Reading the interface between a minibinder and a DUF4878 protein

The starting design is a 73-residue minibinder with three helices, modelled against a DUF4878 domain-containing protein from the FCB group of bacteria. Its third helix lies along a largely hydrophobic surface, while the second adds contacts at one side. All structures here are computed, and every change in binding reflects a prediction model's assessment of the interface rather than a measurement.

Target sequence: MRSPVALRGRLAVPAVILALLAGCGGSDGASGAVKEFAEAMSDSSYQQAWDLLTPESQDWFDSTATVLHRFGWTESEQAVTELMGGMTEEEFLSLTGRDIFTRMVGDAEDVHNLSTSIRSVSYPDSLVGVVVVRTEDGPQEIIVRKIGGEWRIDLTSLIPPVRGG

Starting binder sequence: MKKELIEFLERLIAKAEKKNSRSAKKLTRILKSFKKAVEESDGDDDDPRAIAMYDALYRLGRIMEIFYLPPIR

Structure prediction before any mutation:
């Protein structure tokens, strides 16, 4: 209440600059990572897209490979062929999470517009960004985490816990 | 576990059927085959073979949802 008028409604350039310096520098960070991910996907640069994922997201894909190996080649072959393209049993037995990611993502025609869907960014703390994107089903939150000075996308934020408890 | 997976697959099928793209039609067919396989499974929720199937199909379904079904045209 002290001096809201001090910022002058007509020319709020100093207030905008202060807001940017005061903590909005991260608005490019978390949303930038989402944009970089979408751009990499659009360019078919799947290694670059993979590197933008959090380690936890990468681990989830690696654990998916373990789940498929436990299901077995014979049982998995039809689904794997249809979703990941043809492969040999030897290739299946050496599948990694990155292989699953790059094979299944390569046909994702609709991911290209992710960067144009960003509606807002907020930072509940200095290491976590919440990027809100517009989807056909309404707004969706994407969690982005700063790890080692880099903002990385937490895909596990889009996956409900498997075991609820 | 089986019931929850069937419900999840049904939601994905409904979403895929709305999109009418070539990839969405392929996904619909695959998801329906997943649902049929789960429905025809004889195993209890503690049968290791059934658990392996449910886990695999759940994982593949989530990947399909993330990359093929959420974007709007």
């Amino acid at each position: 209440m002290r001096s809201p008028v001090a910022l002058r409604g007509r020319l709020a350039v100093p207030a905008v600059i202060l807001a940017l310096l005061a903590g909005c520098g991260g608005s490019d960070g978390a949303s930038g990572a989402v944009k970089e991910f979408a751009e990499a996907m659009s360019d078919s640069s799947y290694q670059q897209a993979w590197d933008l994922l959090t380690p936890e997201s990468q681990d989830w894909f690696d654990s998916t490979a373990t789940v498929l190996h436990r299901f077995g080649w014979t049982e998995s072959e039809q689904a794997v062929t249809e979703l990941m393209g043809g492969m040999t049993e030897e290739e299946f037995l050496s599948l990694t999470g990155r292989d699953i990611f790059t094979r299944m993502v390569g046909d994702a025609e609709d991911v290209h517009n992710l960067s144009t869907s960003i509606r807002s960014v907020s930072y509940p703390d200095s290491l976590v960004g919440v990027v809100v994107v517009r989807t056909e089903d309404g707004p969706q939150e994407i969690i982005v985490r700063k790890i080692g000075g880099e903002w990385r996308i937490d895909l596990t934020s889009l996956i409900p816990p498997v075991r609820g408890g | 576990m089986k019931k929850e997976l069937i419900e999840f697959l049904e939601r994905l099928i409904a979403k895929a059927e709305k999109k009418n793209s070539r990839s969405a039609k392929k996904l619909t067919r695959i998801l329906k085959s997943f649902k049929k396989a789960v429905e025809e499974s004889d195993g209890d929720d503690d049968d290791p073979r059934a658990i392996a199937m449910y886990d695999a199909l759940y994982r593949l379904g989530r990947i399909m949802e993330i990359f093929y079904l959420p974007p709007i045209r």

On the binder's third helix, L60, I63, I66 and F67 meet aromatic and aliphatic side chains, and R59 hydrogen bonds to the target. On the second, K26, R29 and I30 gather around the target's E82. Each round mutates the working design, the best so far, and is compared with it. Mutations always name binder residues.

The first round tries R62->Q + R73->K, and predicted affinity is about the same. Glutamine keeps the arginine's contact with the target's W60 but lets go of P160, which the binder's E65 now touches. Position 73 has no steady partner either way. The working design stays as it is.

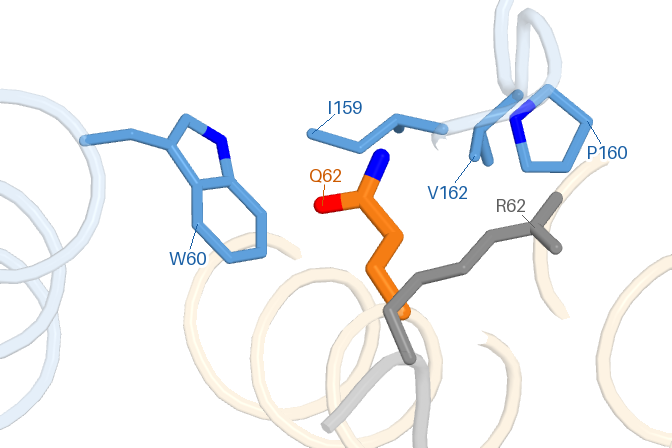
R62->Q beside target W60, I159, P160 and V162, with the old side chain in gray, the new one in orange and target residues in blue. Each close-up shows one of several predicted models, with close polar atoms joined by dashes; only those that persist from model to model count as bonds in the text.

With K26->D + I63->V, the modelled interaction gets much weaker. Valine retains the isoleucine's partners, but aspartate loses the hydrogen bond to the backbone of target E82 and may repel that acid. The pose shifts, and the binder's R29 and I30 also leave E82.

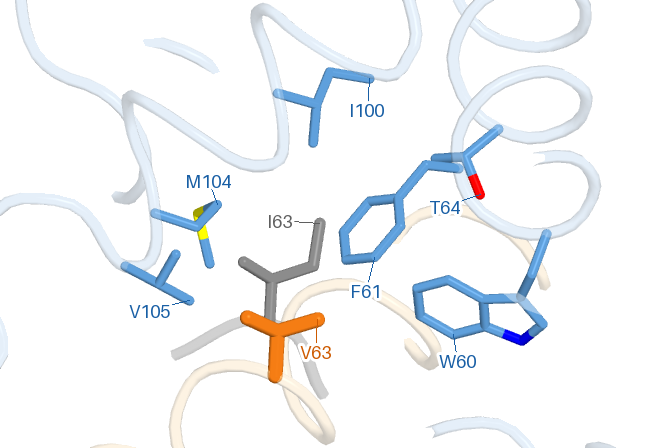
I63->V among target W60, F61, T64 and M104.

D55->I + R62->Y is predicted to weaken binding. Isoleucine settles against target V67, which aspartate only grazed, and tyrosine adds target I159 to the arginine's contacts. Meanwhile the binder's A52 loses target F71 and its R59 loses V67, so the new packing may come at its neighbours' expense.

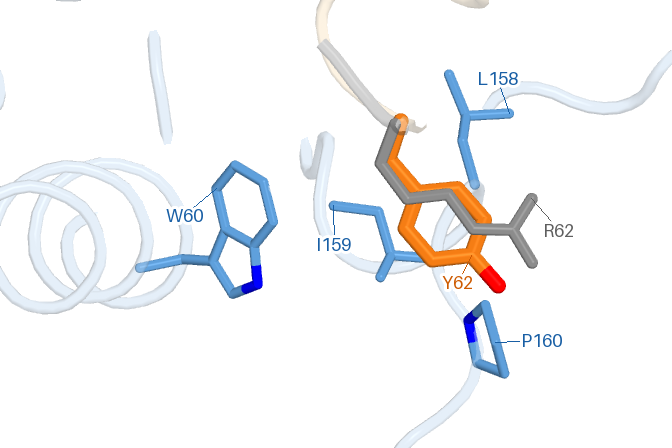
R62->Y near target W60, I159 and P160.

Next comes K26->A + R29->V + I30->R, which is expected to be a far weaker binder. The hydrogen bond and salt bridge to target E82 disappear, and arginine trades the isoleucine's packing against E82 and L83 for a bond to the L83 backbone. The pose moves, suggesting that this cluster helps seat the binder.

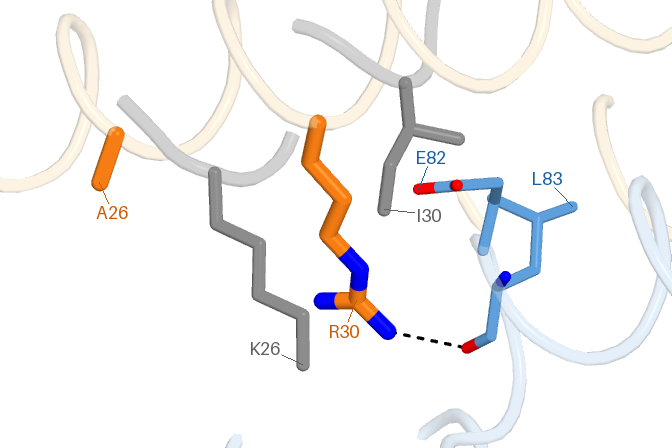
I30->R and K26->A beside target E82 and L83.

Predicted affinity decreases sharply for K19->S + R59->A + Y68->W. Serine gives up the salt bridge to target D110, and alanine cannot make the arginine's hydrogen bonds to target W60, S63 and T64. Tryptophan lacks tyrosine's hydroxyl and loses the bond to the target's M104 backbone. The pose shifts, and any of these losses could be responsible.

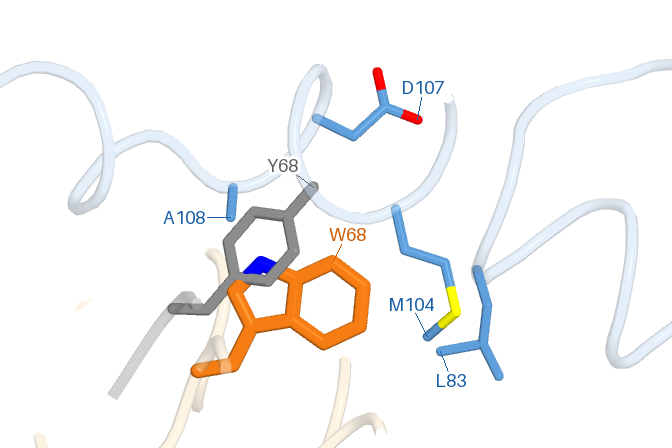
Y68->W near target L83, M104, D107 and A108.

Y58->T + R62->E leaves predicted binding essentially unchanged, although the pose shifts. The tyrosine only brushed the target, and glutamate still lies against target W60 while exchanging P160 for I159. Position 62 apparently does not need a positive charge. Neither mutation is carried forward.

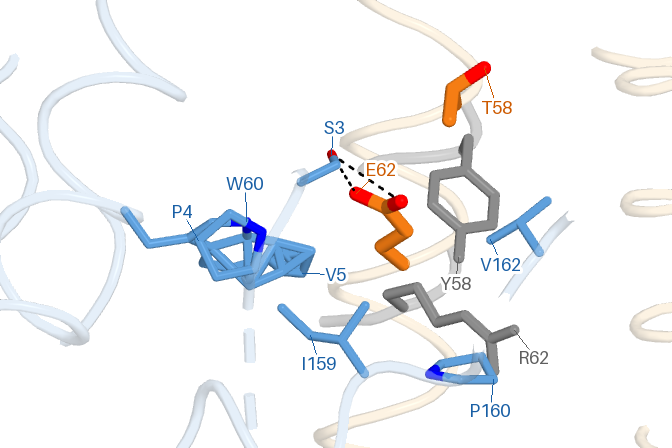
R62->E and Y58->T near target W60, I159, P160 and V162.

The variant R59->S + R73->F is predicted to bind worse. Phenylalanine finds target L114 in a shifted pose, where arginine had no steady partner. Serine at 59 keeps only a contact with target T64 and, like alanine, is probably too short to reproduce the hydrogen bonds.

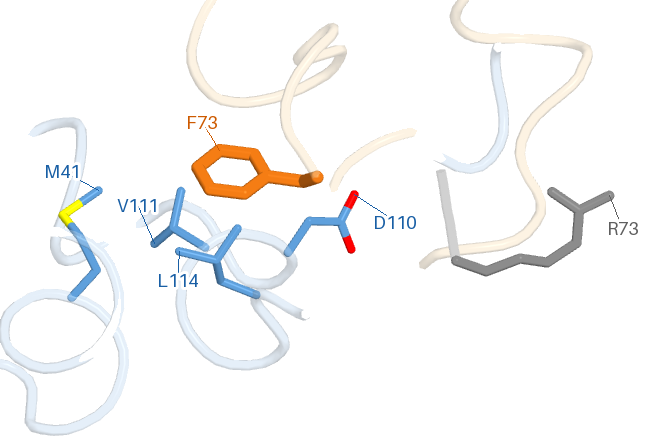
R73->F near target D110, V111 and L114, with the old binder laid onto the new pose.

L60->I + I63->N brings a large decrease in predicted affinity. Isoleucine retains target L68 but misses the leucine's other partners, L83 and M104. Asparagine hydrogen bonds to target W60 and T64, yet burying an amide beside F61 and M104 probably costs more in lost water contacts than those bonds repay.

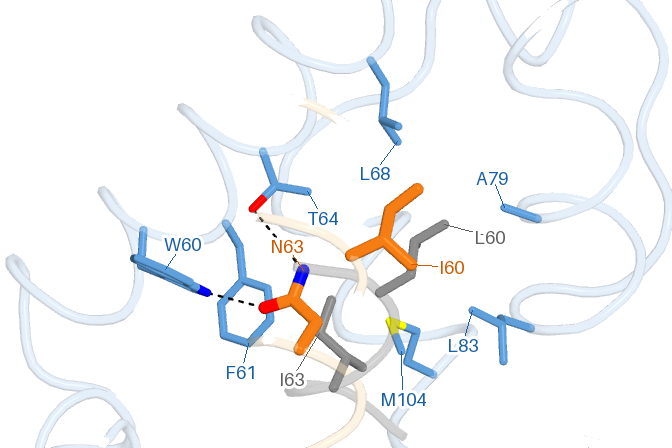
I63->N and L60->I among target W60, F61, T64, L68, L83 and M104.

For L27->A + L60->R, predicted binding is much worse, and no reliable pose emerges from which to read contacts. L27 only skimmed target L83, whereas L60 sat among target L68, L83 and M104. A charge in that oily site is a plausible cause, though alanine could also loosen the binder's own core.

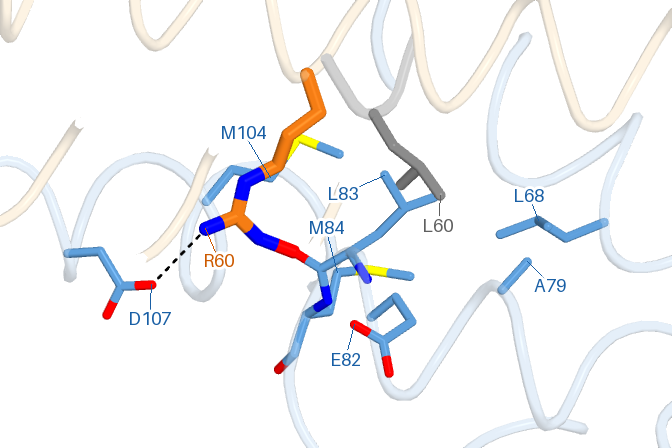
L60->R with target L68, L83 and M104.

With D55->E + P71->A, the modelled interaction gets stronger. The longer glutamate rests against target V67, which aspartate hardly reached. Proline had no steady contact, while alanine touches target E136 and forms a backbone hydrogen bond with it. The binder's I72 also engages target N113 and L114, perhaps because the tail is freer without the proline ring. Either mutation may contribute, and both enter the working design.

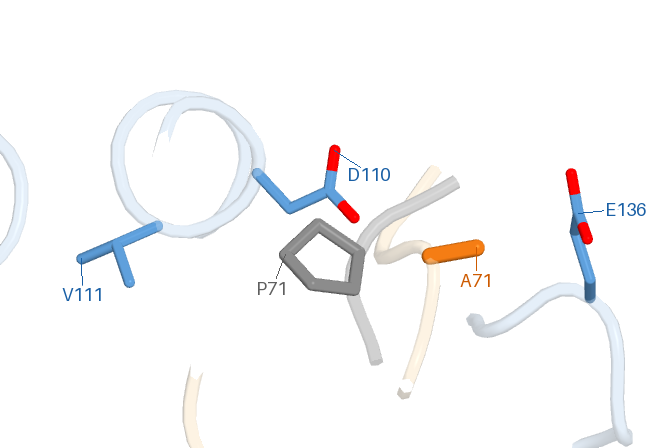
P71->A near target D110, V111 and E136.

L57->Y + P70->G + I72->F is predicted to strengthen binding. Tyrosine reaches target F71 from a position that had no steady partner. Where isoleucine lay against target D110, N113 and L114, phenylalanine occupies a hydrophobic pocket of F37, V111, L114, I142, L155 and L158. Glycine gives up most of the proline's contact with target T135 but may let the tail turn inward, and the binder's A71 moves from target E136 to Q140. The filled pocket is an attractive explanation, though it is not tested alone. All three mutations join the working design.

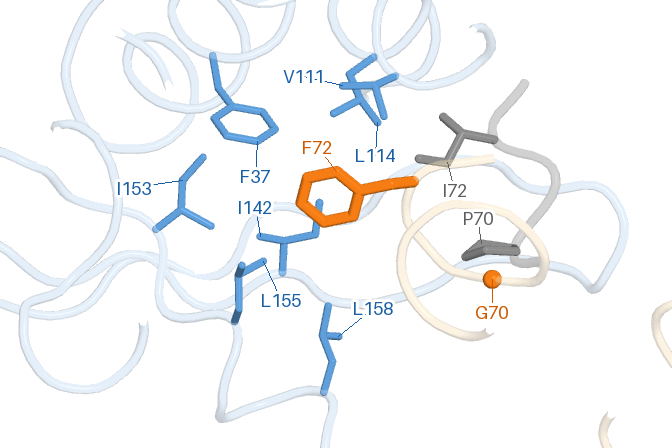
I72->F and P70->G near target F37, V111, L114, I142, L155 and L158, with the old binder laid onto the new pose.

I63->P + Y68->L + G70->R is expected to be a much weaker binder, and its placement is too uncertain to assign contacts. Proline could disrupt the third helix where it meets target W60, F61 and M104. Leucine also removes the tyrosine's hydroxyl, and arginine may restrict the tail.

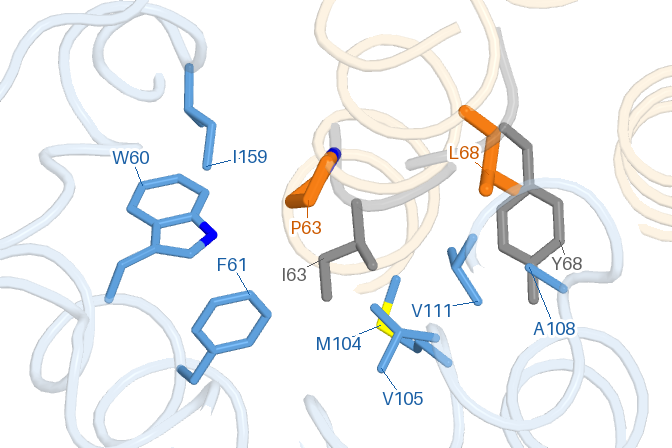
I63->P and Y68->L near target W60, F61, M104 and A108.

The round with M1->F + L69->V + R73->M shows a steep decrease in predicted affinity. Phenylalanine gains a contact with target V162, and position 69 still only grazes D137. In the working design, R73 now forms salt bridges with target D110 and E136. Methionine touches D110 and L114 but cannot pair with the acids, which is the clearest loss.

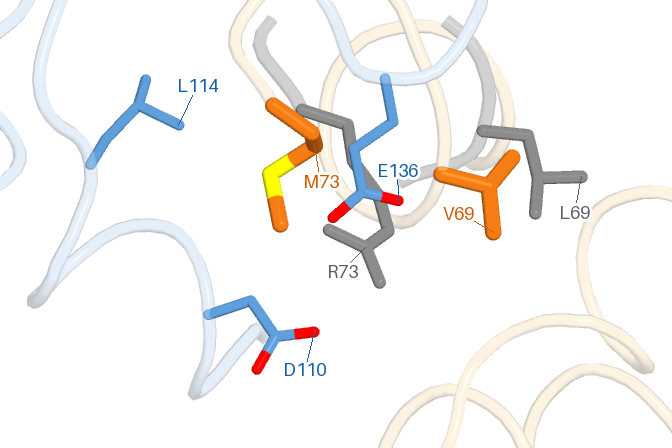
R73->M and L69->V near target D110, L114 and E136.

Under I30->L + F67->H, the modelled interaction gets weaker. Leucine preserves the contacts with target E82 and L83. Histidine keeps target V105 but loses the phenylalanine's contacts with F37 and L155, suggesting that a smaller, polar ring suits this hydrophobic spot less well.

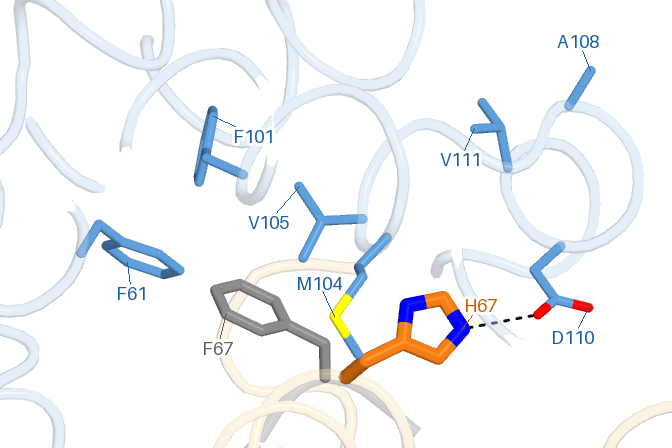
F67->H near target F61, F101, M104 and V105.

R59->I + I63->V is predicted to bind far worse. Valine again keeps target W60, F61 and M104, although it offers less bulk. Isoleucine at 59 touches only target T64, and the binder's A56 and Y57 come away from target F71. A hydrophobic side chain seems no better able than a small one to replace the arginine's network.

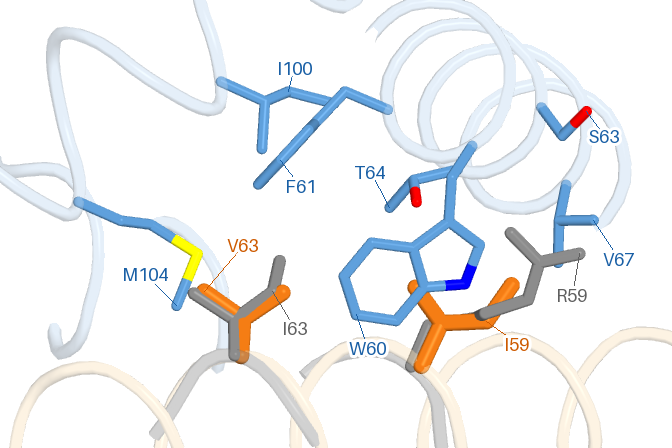
R59->I and I63->V among target W60, F61, S63, T64, V67 and M104.

Y57->N + I63->S + R73->W is predicted to weaken binding greatly. Asparagine loses target F71, and serine keeps M104 while leaving W60 and F61. Tryptophan exchanges the arginine's salt bridges for contact with target L114. With separate parts of the interface affected, no single cause stands out.

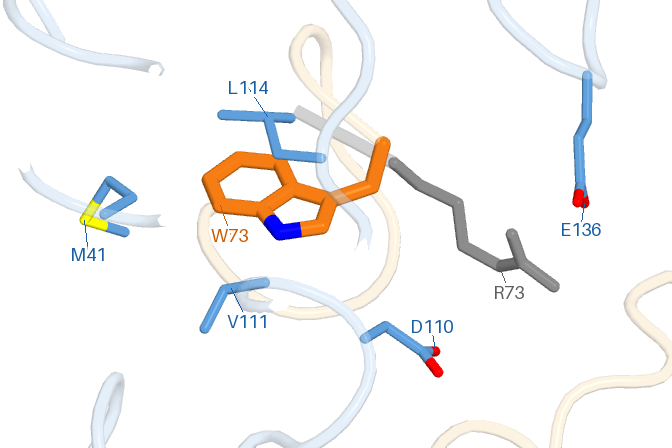
R73->W near target D110, V111, L114 and E136.

Predicted affinity also decreases steeply with F34->V + I63->Y. Valine no longer reaches target A79. Tyrosine keeps the isoleucine's partners and adds target I159 and hydrogen bonds to W60 and T64, but the binder's K26 and R29 detach from target E82. The bulky ring may lever the binder outward, or the smaller residue at 34 may unsettle the second helix.

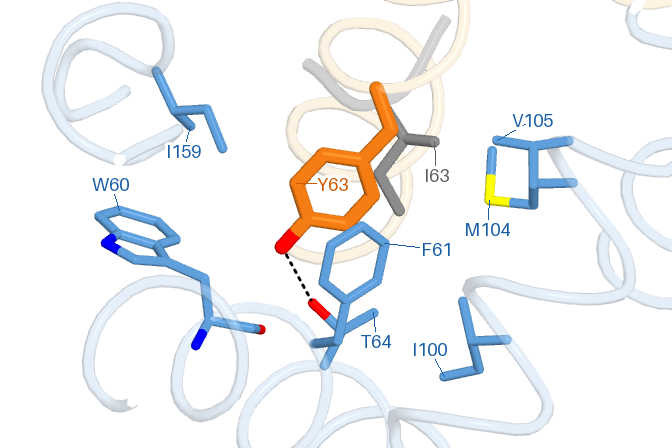
I63->Y among target W60, F61, T64, M104 and I159.

P48->L + M64->K makes the modelled interaction much weaker. Position 48 has no steady target contact before or after. Lysine keeps the methionine's contact with target L83 and hydrogen bonds to the M104 backbone, while the binder's L60 loses target L68. A partly buried charge is a likely cost, though leucine could alter the start of the helix.

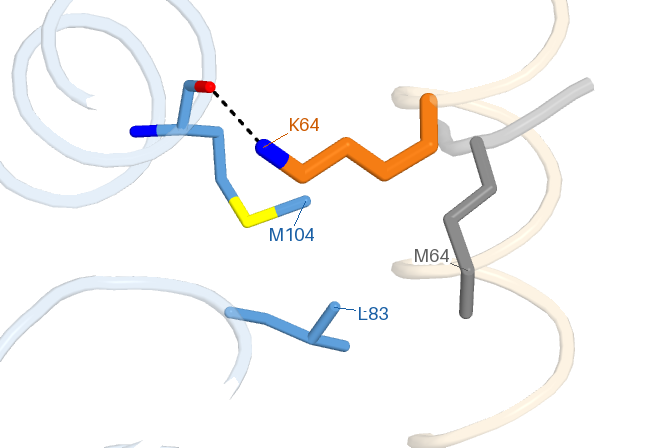
M64->K beside target L83 and M104.

F34->Y + I66->R is expected to be a weaker binder. Tyrosine still meets target A79, and arginine keeps L158 and I159 while adding a bond to the L158 backbone. The binder's F72 loses target F37, however, so the charged side chain may disturb the neighbouring pocket.

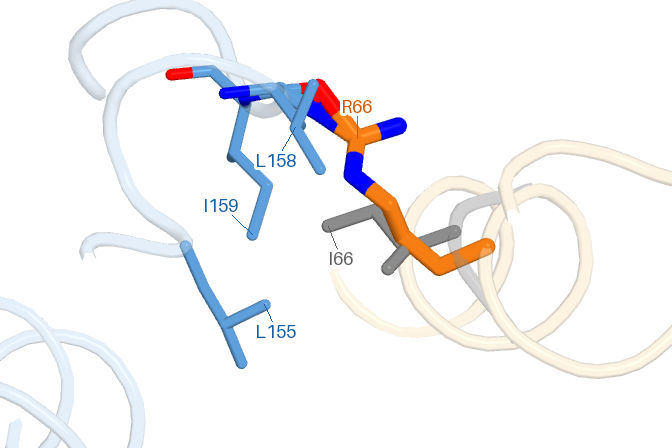
I66->R near target L155, L158 and I159.

The best design overall carries D55->E + L57->Y + P70->G + P71->A + I72->F. It is predicted to bind better than the start, with a confidently modelled interface in which its E55 also forms a salt bridge with target R70.

Final binder sequence: MKKELIEFLERLIAKAEKKNSRSAKKLTRILKSFKKAVEESDGDDDDPRAIAMYEAYYRLGRIMEIFYLGAFR

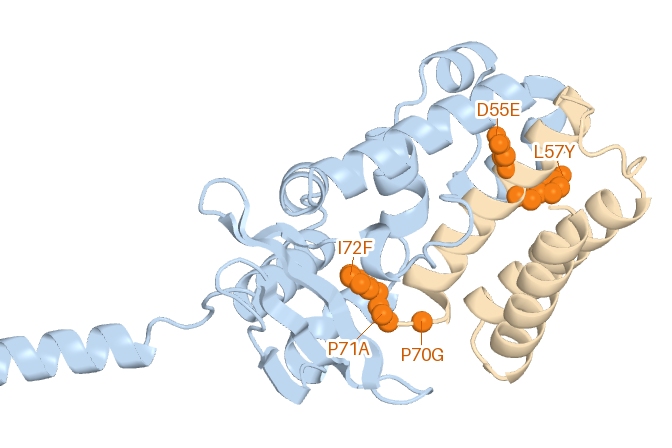
The final complex, with the target in pale blue, the binder in pale orange and side chains that differ from the start as orange spheres.

Because mutations come in groups, the preferences at individual positions are inferences. The predictions favor a hydrophobic face on the binder's third helix: leucine at 60 and methionine at 64 toward target L83, isoleucine at 63 against W60, F61 and M104, isoleucine at 66 against L158 and I159, and phenylalanine at 67. They also favor tyrosine at 57 against target F71, and a tail free of prolines at 70 and 71 that places phenylalanine 72 in the pocket by target F37 and L155.

Around that core, the predictions favor specific polar partners. Binder R59 bonds to target W60, S63 and T64, Y68 to the M104 backbone, and E55 to R70. Binder K26 and R29, supported by I30, hold target E82, and R73 pairs with D110 and E136 once the tail is seated. Position 62 tolerates glutamine or glutamate. The changes to avoid are replacing R59, stripping the contacts around target E82, reshaping position 63, and putting charged or polar groups into the hydrophobic face, even where they gain a hydrogen bond.